# Side-chain requirements of an antibody Fv designed against ThiS

The target was the sulfur carrier protein ThiS from Bacillales: MNLIINSDEVLVDDAVSTVADLLSYFELDQKVAIVELNRVILEKSKHADARLANGDVVEIVHFVGGG

The starting design was an antibody Fv: VH: EVQLVESGGGLVQPGGSLRLSCAASGFTISSDPMHWVRQAPGKGLEWVAYIYAKADIRDYADSVKGRFTISADTSKNTAYLQMNSLRAEDTAVYYCSRQTKIGIGYYAFVYWGQGTLVTVSS VL: DIQMTQSPSSLSASVGDRVTITCRASQAIRKYVAWYQQKPGKAPKLLIYAASKLLSGVPSRFSGSGSGTDFTLTISSLQPEDFATYYCQSNFVDSTFGQGTKVEIK

Computed backbone of the complex, before any changes:
Amino acid sequence: MNLIINSDEVLVDDAVSTVADLLSYFELDQKVAIVELNRVILEKSKHADARLANGDVVEIVHFVGGG
Amino acid sequence: EVQLVESGGGLVQPGGSLRLSCAASGFTISSDPMHWVRQAPGKGLEWVAYIYAKADIRDYADSVKGRFTISADTSKNTAYLQMNSLRAEDTAVYYCSRQTKIGIGYYAFVYWGQGTLVTVSS
Amino acid sequence: DIQMTQSPSSLSASVGDRVTITCRASQAIRKYVAWYQQKPGKAPKLLIYAASKLLSGVPSRFSGSGSGTDFTLTISSLQPEDFATYYCQSNFVDSTFGQGTKVEIK
């Protein structure tokens, strides 16, 4: 699957199908992250159900905060 | 050119209040998380708080929760740290920093201001 | 929260020496480590991110390595301008700095 992630064209494994899968693929699944999929900010509760398609534009913002 | 300028530091008594400002130029302050990091005299760096204004998200270190409030005014391109119930241990140079995306899953504090000194003393 | 323990707290070295500073995380943080240089009276300056990636404009004598819990900053040939305090920082689930390592030229 070919995606645009943080303005870069990225080829990801075909096993990646959801936003949650994408976060796990980049080892971000244990981080606090905001995902914008095609200019729509997704709530964390929707990451597991938000399906990715070839050519999707994704912005991933993760935070580092208190413990 | 990205620049950050802190202001609002000074001498204040314990229990007092102070508001710090971080004026940003060269980028829109809501586009990236903004952080406050402090350094007590002769000591190391301590993270204090962040705000991501685009999503209205903020968080604080345990040592300042309930006393400090981080905010941003996008019309002035400025972040703020409201510090209430100040204690001697809050004495530090306060830096603001922009959390900069460096790649997928990687961020760093690339841009820092010059710092503003807060002294809490009787 | 994650604790970052730096070693040594300070060191003295001569110009041209190889200097090694270590940082240990209290739990695995993969490669989410940054290294900063700070000179007296100045803000910290980013050197290394993602454990080993050199920020553009930083001299190639600086390098970083490590993954998991143990991380190293190396200065291959110490220069007079490298006199500073160095900090590691966890960028995983929190933002925790090490206590710093002061490098003195002598």

The site centred on the target's C-terminal segment, I60 to G67, whose hydrophobic V61, F63 and V64 preceded a tail of three glycines. Beside it lay a nonpolar patch (I5, V10 and F26) and a largely polar loop (E27 to K31). Numbering is sequential along each chain and follows no antibody convention. All structures and effects described here were computed, not measured.

## Candidate 1

Heavy-chain D to T at position 59, with light-chain V to I at position 93, was predicted to be neutral. T59 packed against target G66 where the aspartate had hydrogen-bonded to it, while I93 gained a backbone hydrogen bond with target G65. These changes may have offset each other, and the starting design remained the running best.

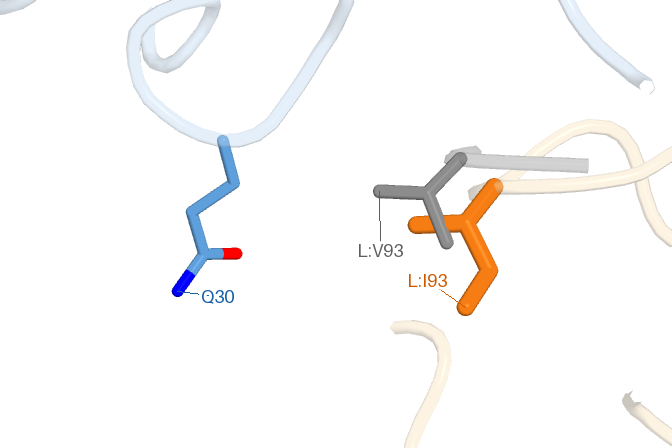
Light-chain V to I at position 93 near target Q30, with the old side chain gray, the new orange and target residues blue. In every panel, a dashed line is a polar contact in that particular model; a bond that most other predictions lack is treated as absent in the text.

## Candidate 2

Heavy-chain G to V at position 105 was predicted to stabilize the complex. Valine kept the backbone hydrogen bond to target H62 and added packing against F26 and L28, probably filling nonpolar space that glycine left empty. The substitution was carried forward.

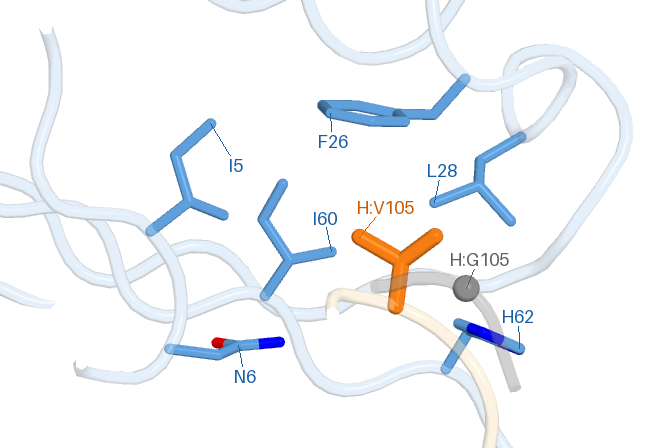
Heavy-chain G to V at position 105, with target F26, L28 and H62.

## Candidate 3

Light-chain V to P at position 93 and S to F at position 95 gave a poorer predicted binder. Position 93 stayed peripheral. F95 lay against target F63 and V64 but gave up serine's hydrogen bond to the V64 backbone, and heavy-chain W47 and Y50 lost contact with target G65. The ring may have crowded the tail, although proline could also have contributed.

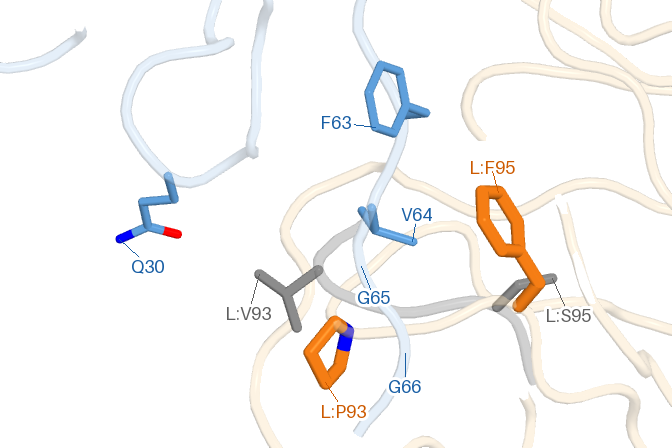
Light-chain V to P at position 93 and S to F at position 95, with target Q30 and F63 to G66.

## Candidate 4

Heavy-chain A to S at position 55 and Y to D at position 107 underperformed in silico. Position 55 made little contact either way. Y107 had hydrogen-bonded to the target's I60 backbone and rested on V61 and H62, whereas the short aspartate only grazed H62, making this the likelier cause.

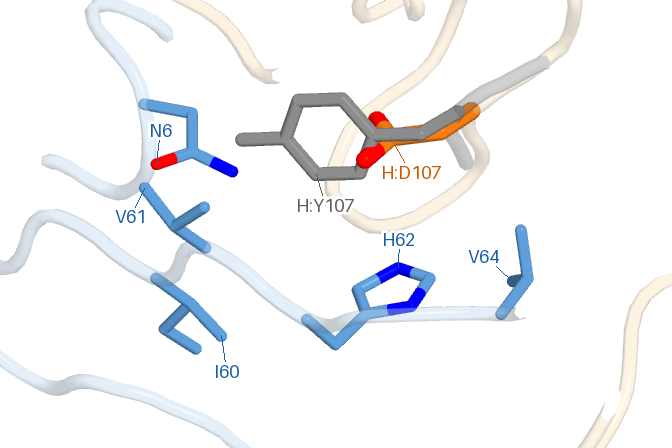
Heavy-chain Y to D at position 107, with target I60, V61 and H62.

## Candidate 5

Heavy-chain Y to V at position 52, with light-chain S to M at position 95, was predicted to be strongly deleterious. Y52 had covered target V61 and F63, and S95 had hydrogen-bonded to the target's V64 backbone. The new complex could not be modelled reliably, so neither substitution could be singled out.

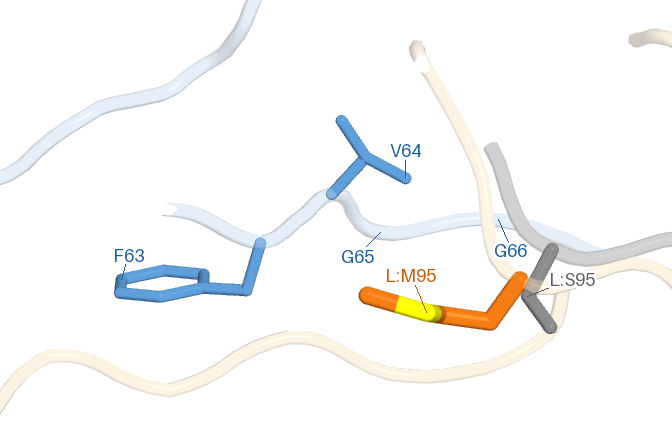
Light-chain S to M at position 95, with target F63 to G66.

## Candidate 6

Heavy-chain P to V at position 33, with light-chain Y to F at position 32, outperformed the running best in silico. V33 retained target F63 but lost V61. F32 still lay against target L28 and K31, without tyrosine's hydrogen bonds to the F26 and E27 backbone. These losses did not explain the gain, which may have come from new hydrogen bonds linking light-chain Q89 and S95 to target V64 and G66, respectively. Both substitutions were kept.

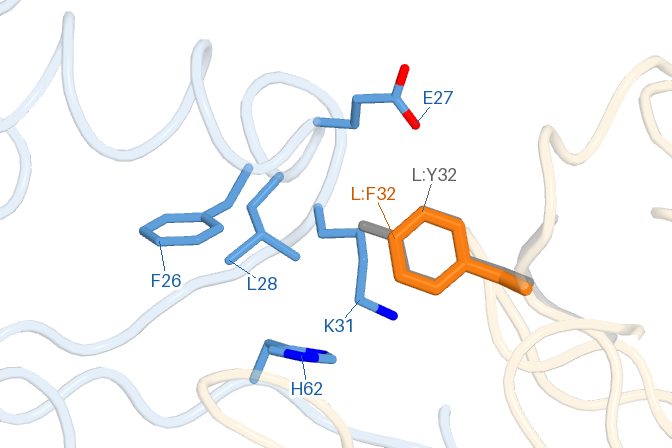
Light-chain Y to F at position 32, with target F26, E27, L28 and K31.

## Candidate 7

Heavy-chain I to L at position 104, with light-chain N to H at position 91, was predicted to be beneficial. Like their predecessors, L104 contacted target I5, N6, V10 and F26, and H91 contacted target K31 and V64. The contacts therefore offered no explanation. This candidate became the running best.

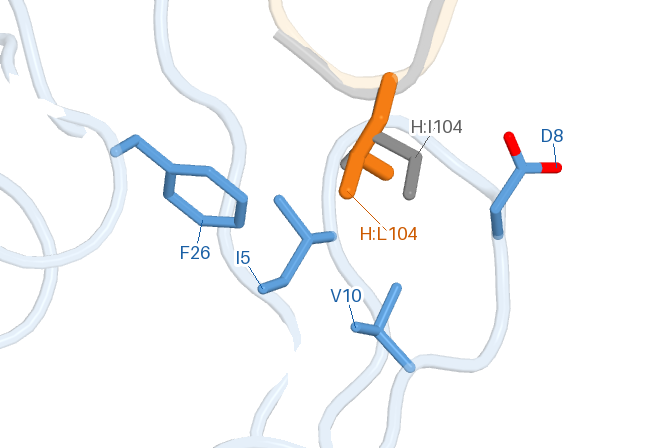
Heavy-chain I to L at position 104, with target I5, V10 and F26.

## Candidate 8

Heavy-chain Y to K at position 52 was predicted to destabilize the complex severely. Tyrosine had spanned target I34, V61 and F63, a nonpolar surface presumably ill suited to a flexible, charged side chain. No dependable binding geometry emerged for the variant.

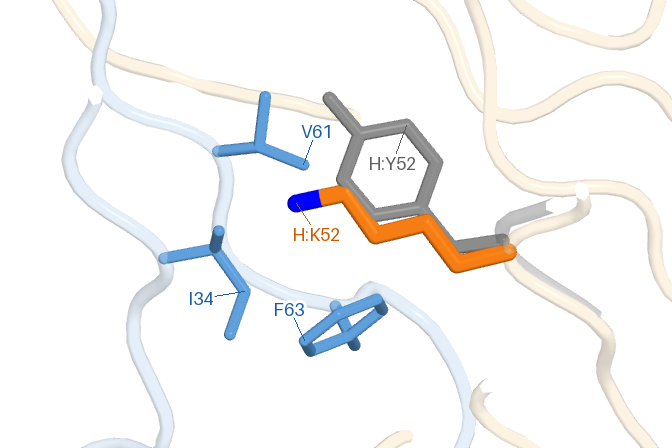
Heavy-chain Y to K at position 52, overlaid on the earlier pose with target I34, V61 and F63.

## Candidate 9

Heavy-chain K to R at position 101 made little predicted difference and was not kept. Both long, basic side chains lay against target N6 and hydrogen-bonded to its backbone.

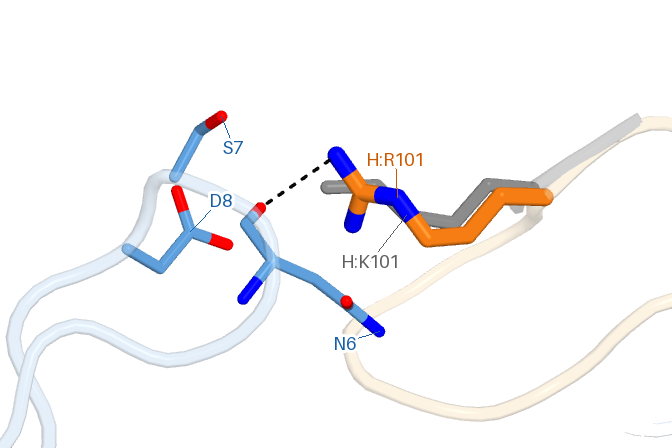
Heavy-chain K to R at position 101, with target N6, S7 and D8.

## Candidate 10

Heavy-chain F to L at position 109, with light-chain F to K at position 92, gave a much poorer predicted binder. L109 preserved the contact with target V64. K92 formed a salt bridge with target D29 but lost the packing against Q30 and K31 and the backbone hydrogen bond to K31. The new charge pair apparently could not compensate.

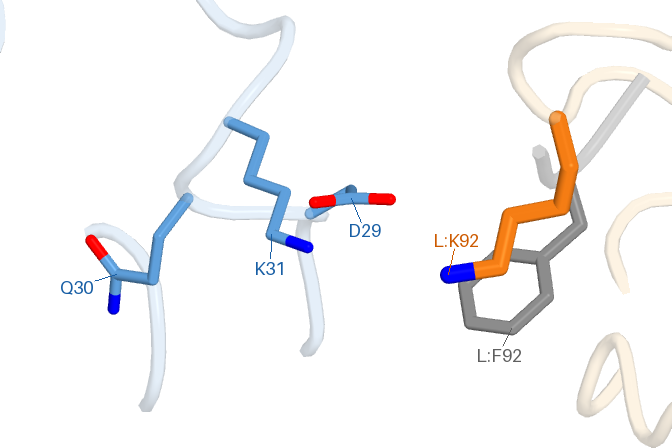
Light-chain F to K at position 92, with target D29, Q30 and K31.

## Candidate 11

Heavy-chain K to R at position 101 and A to S at position 108 were together predicted to be neutral. Arginine again reproduced lysine's contacts with target N6, and serine, like alanine, only brushed target V64. The running best was unchanged.

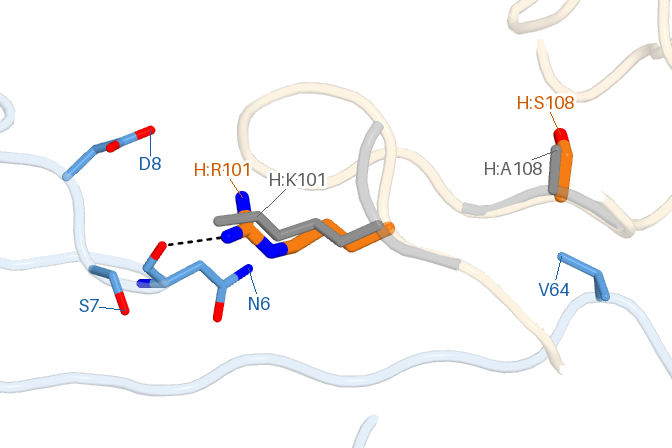
Heavy-chain K to R at position 101 and A to S at position 108, with target N6 and V64.

## Candidate 12

Light-chain F to K at position 92, made alone, had a strongly negative predicted effect. Lysine scarcely reached the target, abandoning its Q30 and K31, and light-chain F32 also lost contact with target K31. This substitution was thus sufficient for a penalty like that of candidate 10, perhaps because the ring helped seat the light chain against the target loop.

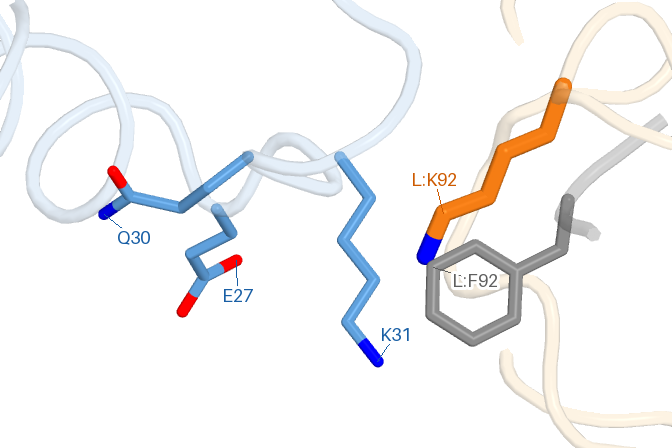
Light-chain F to K at position 92, with target E27, Q30 and K31.

## Candidate 13

Heavy-chain Q to N at position 99, with light-chain R to L at position 30, underperformed greatly in silico. Asparagine, one methylene shorter, lost glutamine's hydrogen bonds to the target backbone at H62 and V64. Leucine could make neither arginine's hydrogen bond to target E27 nor its salt bridge with D29. Either loss may have mattered.

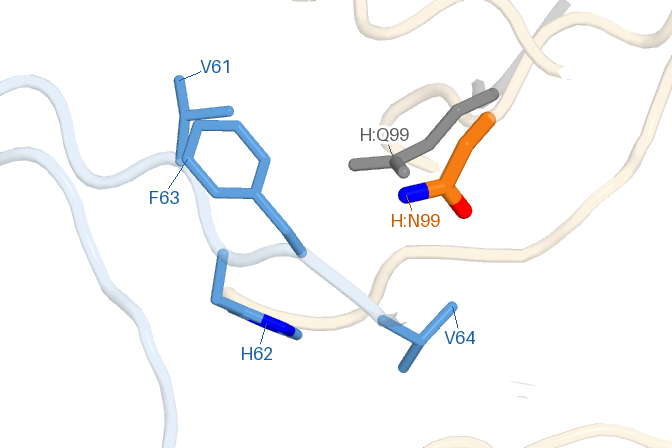
Heavy-chain Q to N at position 99, with target V61 to V64.

## Candidate 14

Heavy-chain Y to R at position 52 was predicted to be highly deleterious. As with lysine, the variant could not be placed with confidence. Together with the valine in candidate 5, this suggested that target I34, V61 and F63 favored a broad aromatic partner.

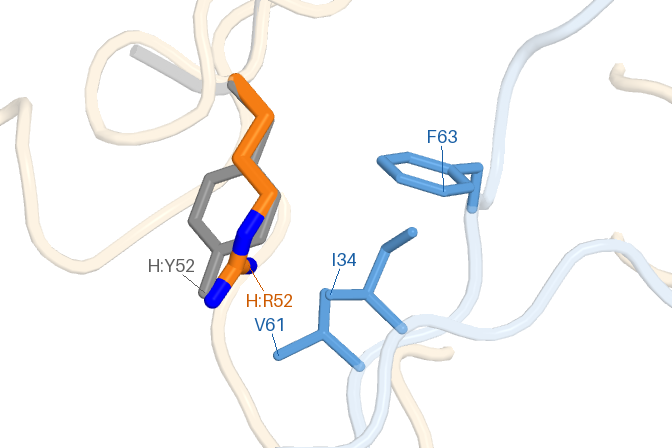
Heavy-chain Y to R at position 52, overlaid on the earlier pose with target I34, V61 and F63.

## Candidate 15

Light-chain S to F at position 95, now alone, was predicted to destabilize the complex greatly. The ring reached target F63 and V64, but the hydrogen bonds to V64 and G66 disappeared, and heavy-chain W47 lost contact with the target's glycine tail. Bulk here probably displaced the tail, consistent with candidates 3 and 5.

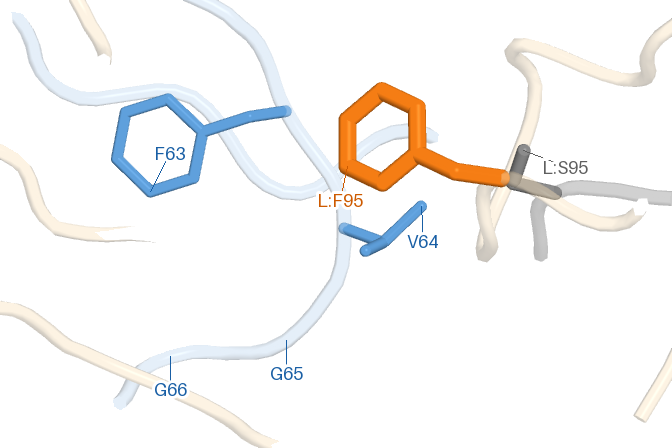
Light-chain S to F at position 95, with target F63 to G66.

## Candidate 16

Reverting heavy-chain L to I at position 104 was predicted to be neutral, and leucine was retained. Both isomers covered target I5, V10 and F26 and made a backbone hydrogen bond to N6. Their equivalence pointed to light-chain H91 as the likely source of the gain in candidate 7.

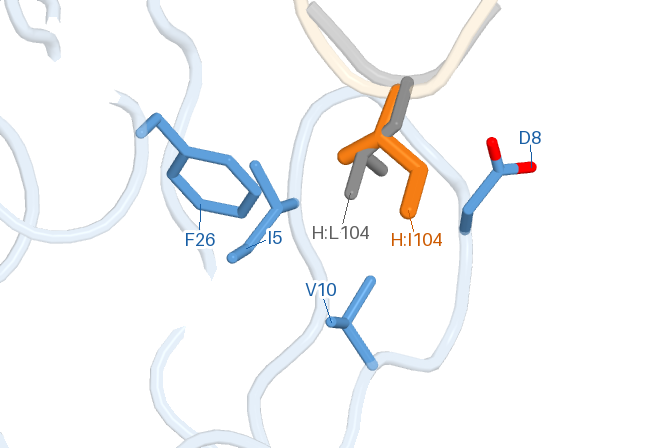
Heavy-chain L to I at position 104, with target I5, V10 and F26.

## Candidate 17

For heavy-chain I to W at position 57 and L to F at position 104, the predicted effect was negative. W57 kept target I34 and added V32 and F63. F104 kept target N6 and V10 but exchanged I5 and F26 for D8. The ring may have fitted the nonpolar patch poorly, although the substitutions were not tested separately.

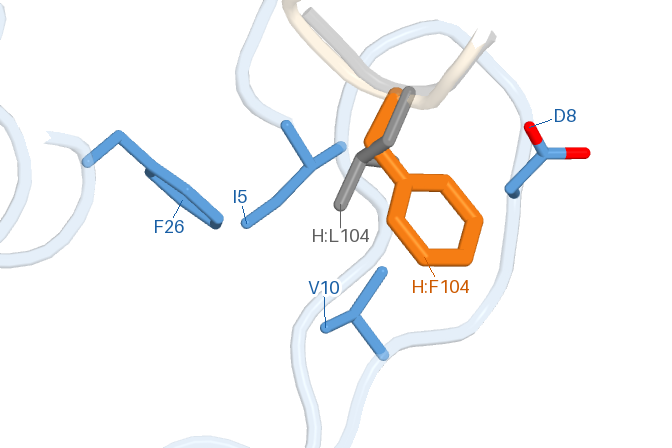
Heavy-chain L to F at position 104, with target I5, D8, V10 and F26.

## Candidate 18

Heavy-chain Q to Y at position 99 and Y to W at position 107 produced a far poorer predicted binder. W107 preserved the contacts with target I60, V61 and H62. Y99 still touched target V64 but lacked the hydrogen bonds to the H62 and V64 backbone, a loss shared with candidate 13 and the more plausible cause.

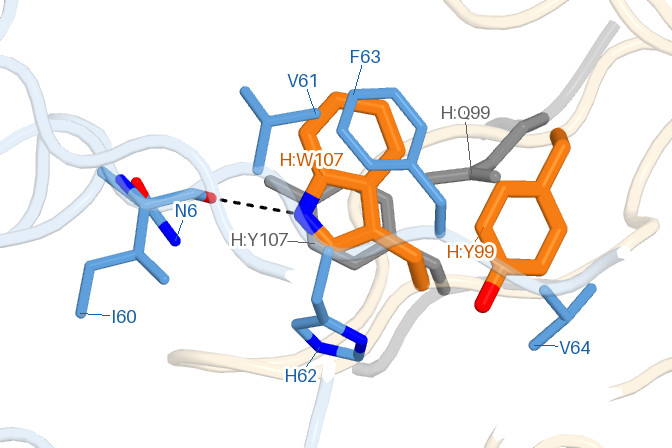
Heavy-chain Q to Y at position 99 and Y to W at position 107, with target I60 to V64.

## The final design and the target's preferences

Candidate 7 was the best overall, and a far better predicted binder than the starting design. It carried heavy-chain V33, L104 and V105 and light-chain F32 and H91, and its interface was modelled with confidence.

Its sequence was: VH: EVQLVESGGGLVQPGGSLRLSCAASGFTISSDVMHWVRQAPGKGLEWVAYIYAKADIRDYADSVKGRFTISADTSKNTAYLQMNSLRAEDTAVYYCSRQTKIGLVYYAFVYWGQGTLVTVSS VL: DIQMTQSPSSLSASVGDRVTITCRASQAIRKFVAWYQQKPGKAPKLLIYAASKLLSGVPSRFSGSGSGTDFTLTISSLQPEDFATYYCQSHFVDSTFGQGTKVEIK

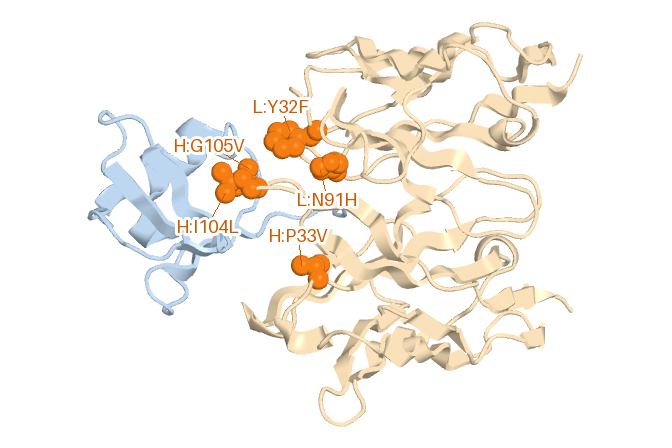
The final complex, with the target pale blue, the binder pale orange and side chains differing from the start as orange spheres.

The predictions favored nonpolar side chains matched in shape to the target's hydrophobic surfaces. On the heavy chain, these were tyrosine at 52 over target I34, V61 and F63, leucine or isoleucine at 104 against target I5, V10 and F26, and valine at 105 beside target F26. At the target loop, they favored light-chain F92 and, on less direct evidence, light-chain R30, F32 and H91.

Along the target's C-terminal segment, they favored hydrogen bonds to the backbone, supplied by the small light-chain S95 and, judging from paired substitutions, by heavy-chain Q99 and Y107. Heavy-chain position 101 accepted either lysine or arginine.

They disfavored charged replacements for interface aromatics, bulk beside the glycine tail, and added packing that came at the expense of hydrogen bonds to the target's C-terminal backbone.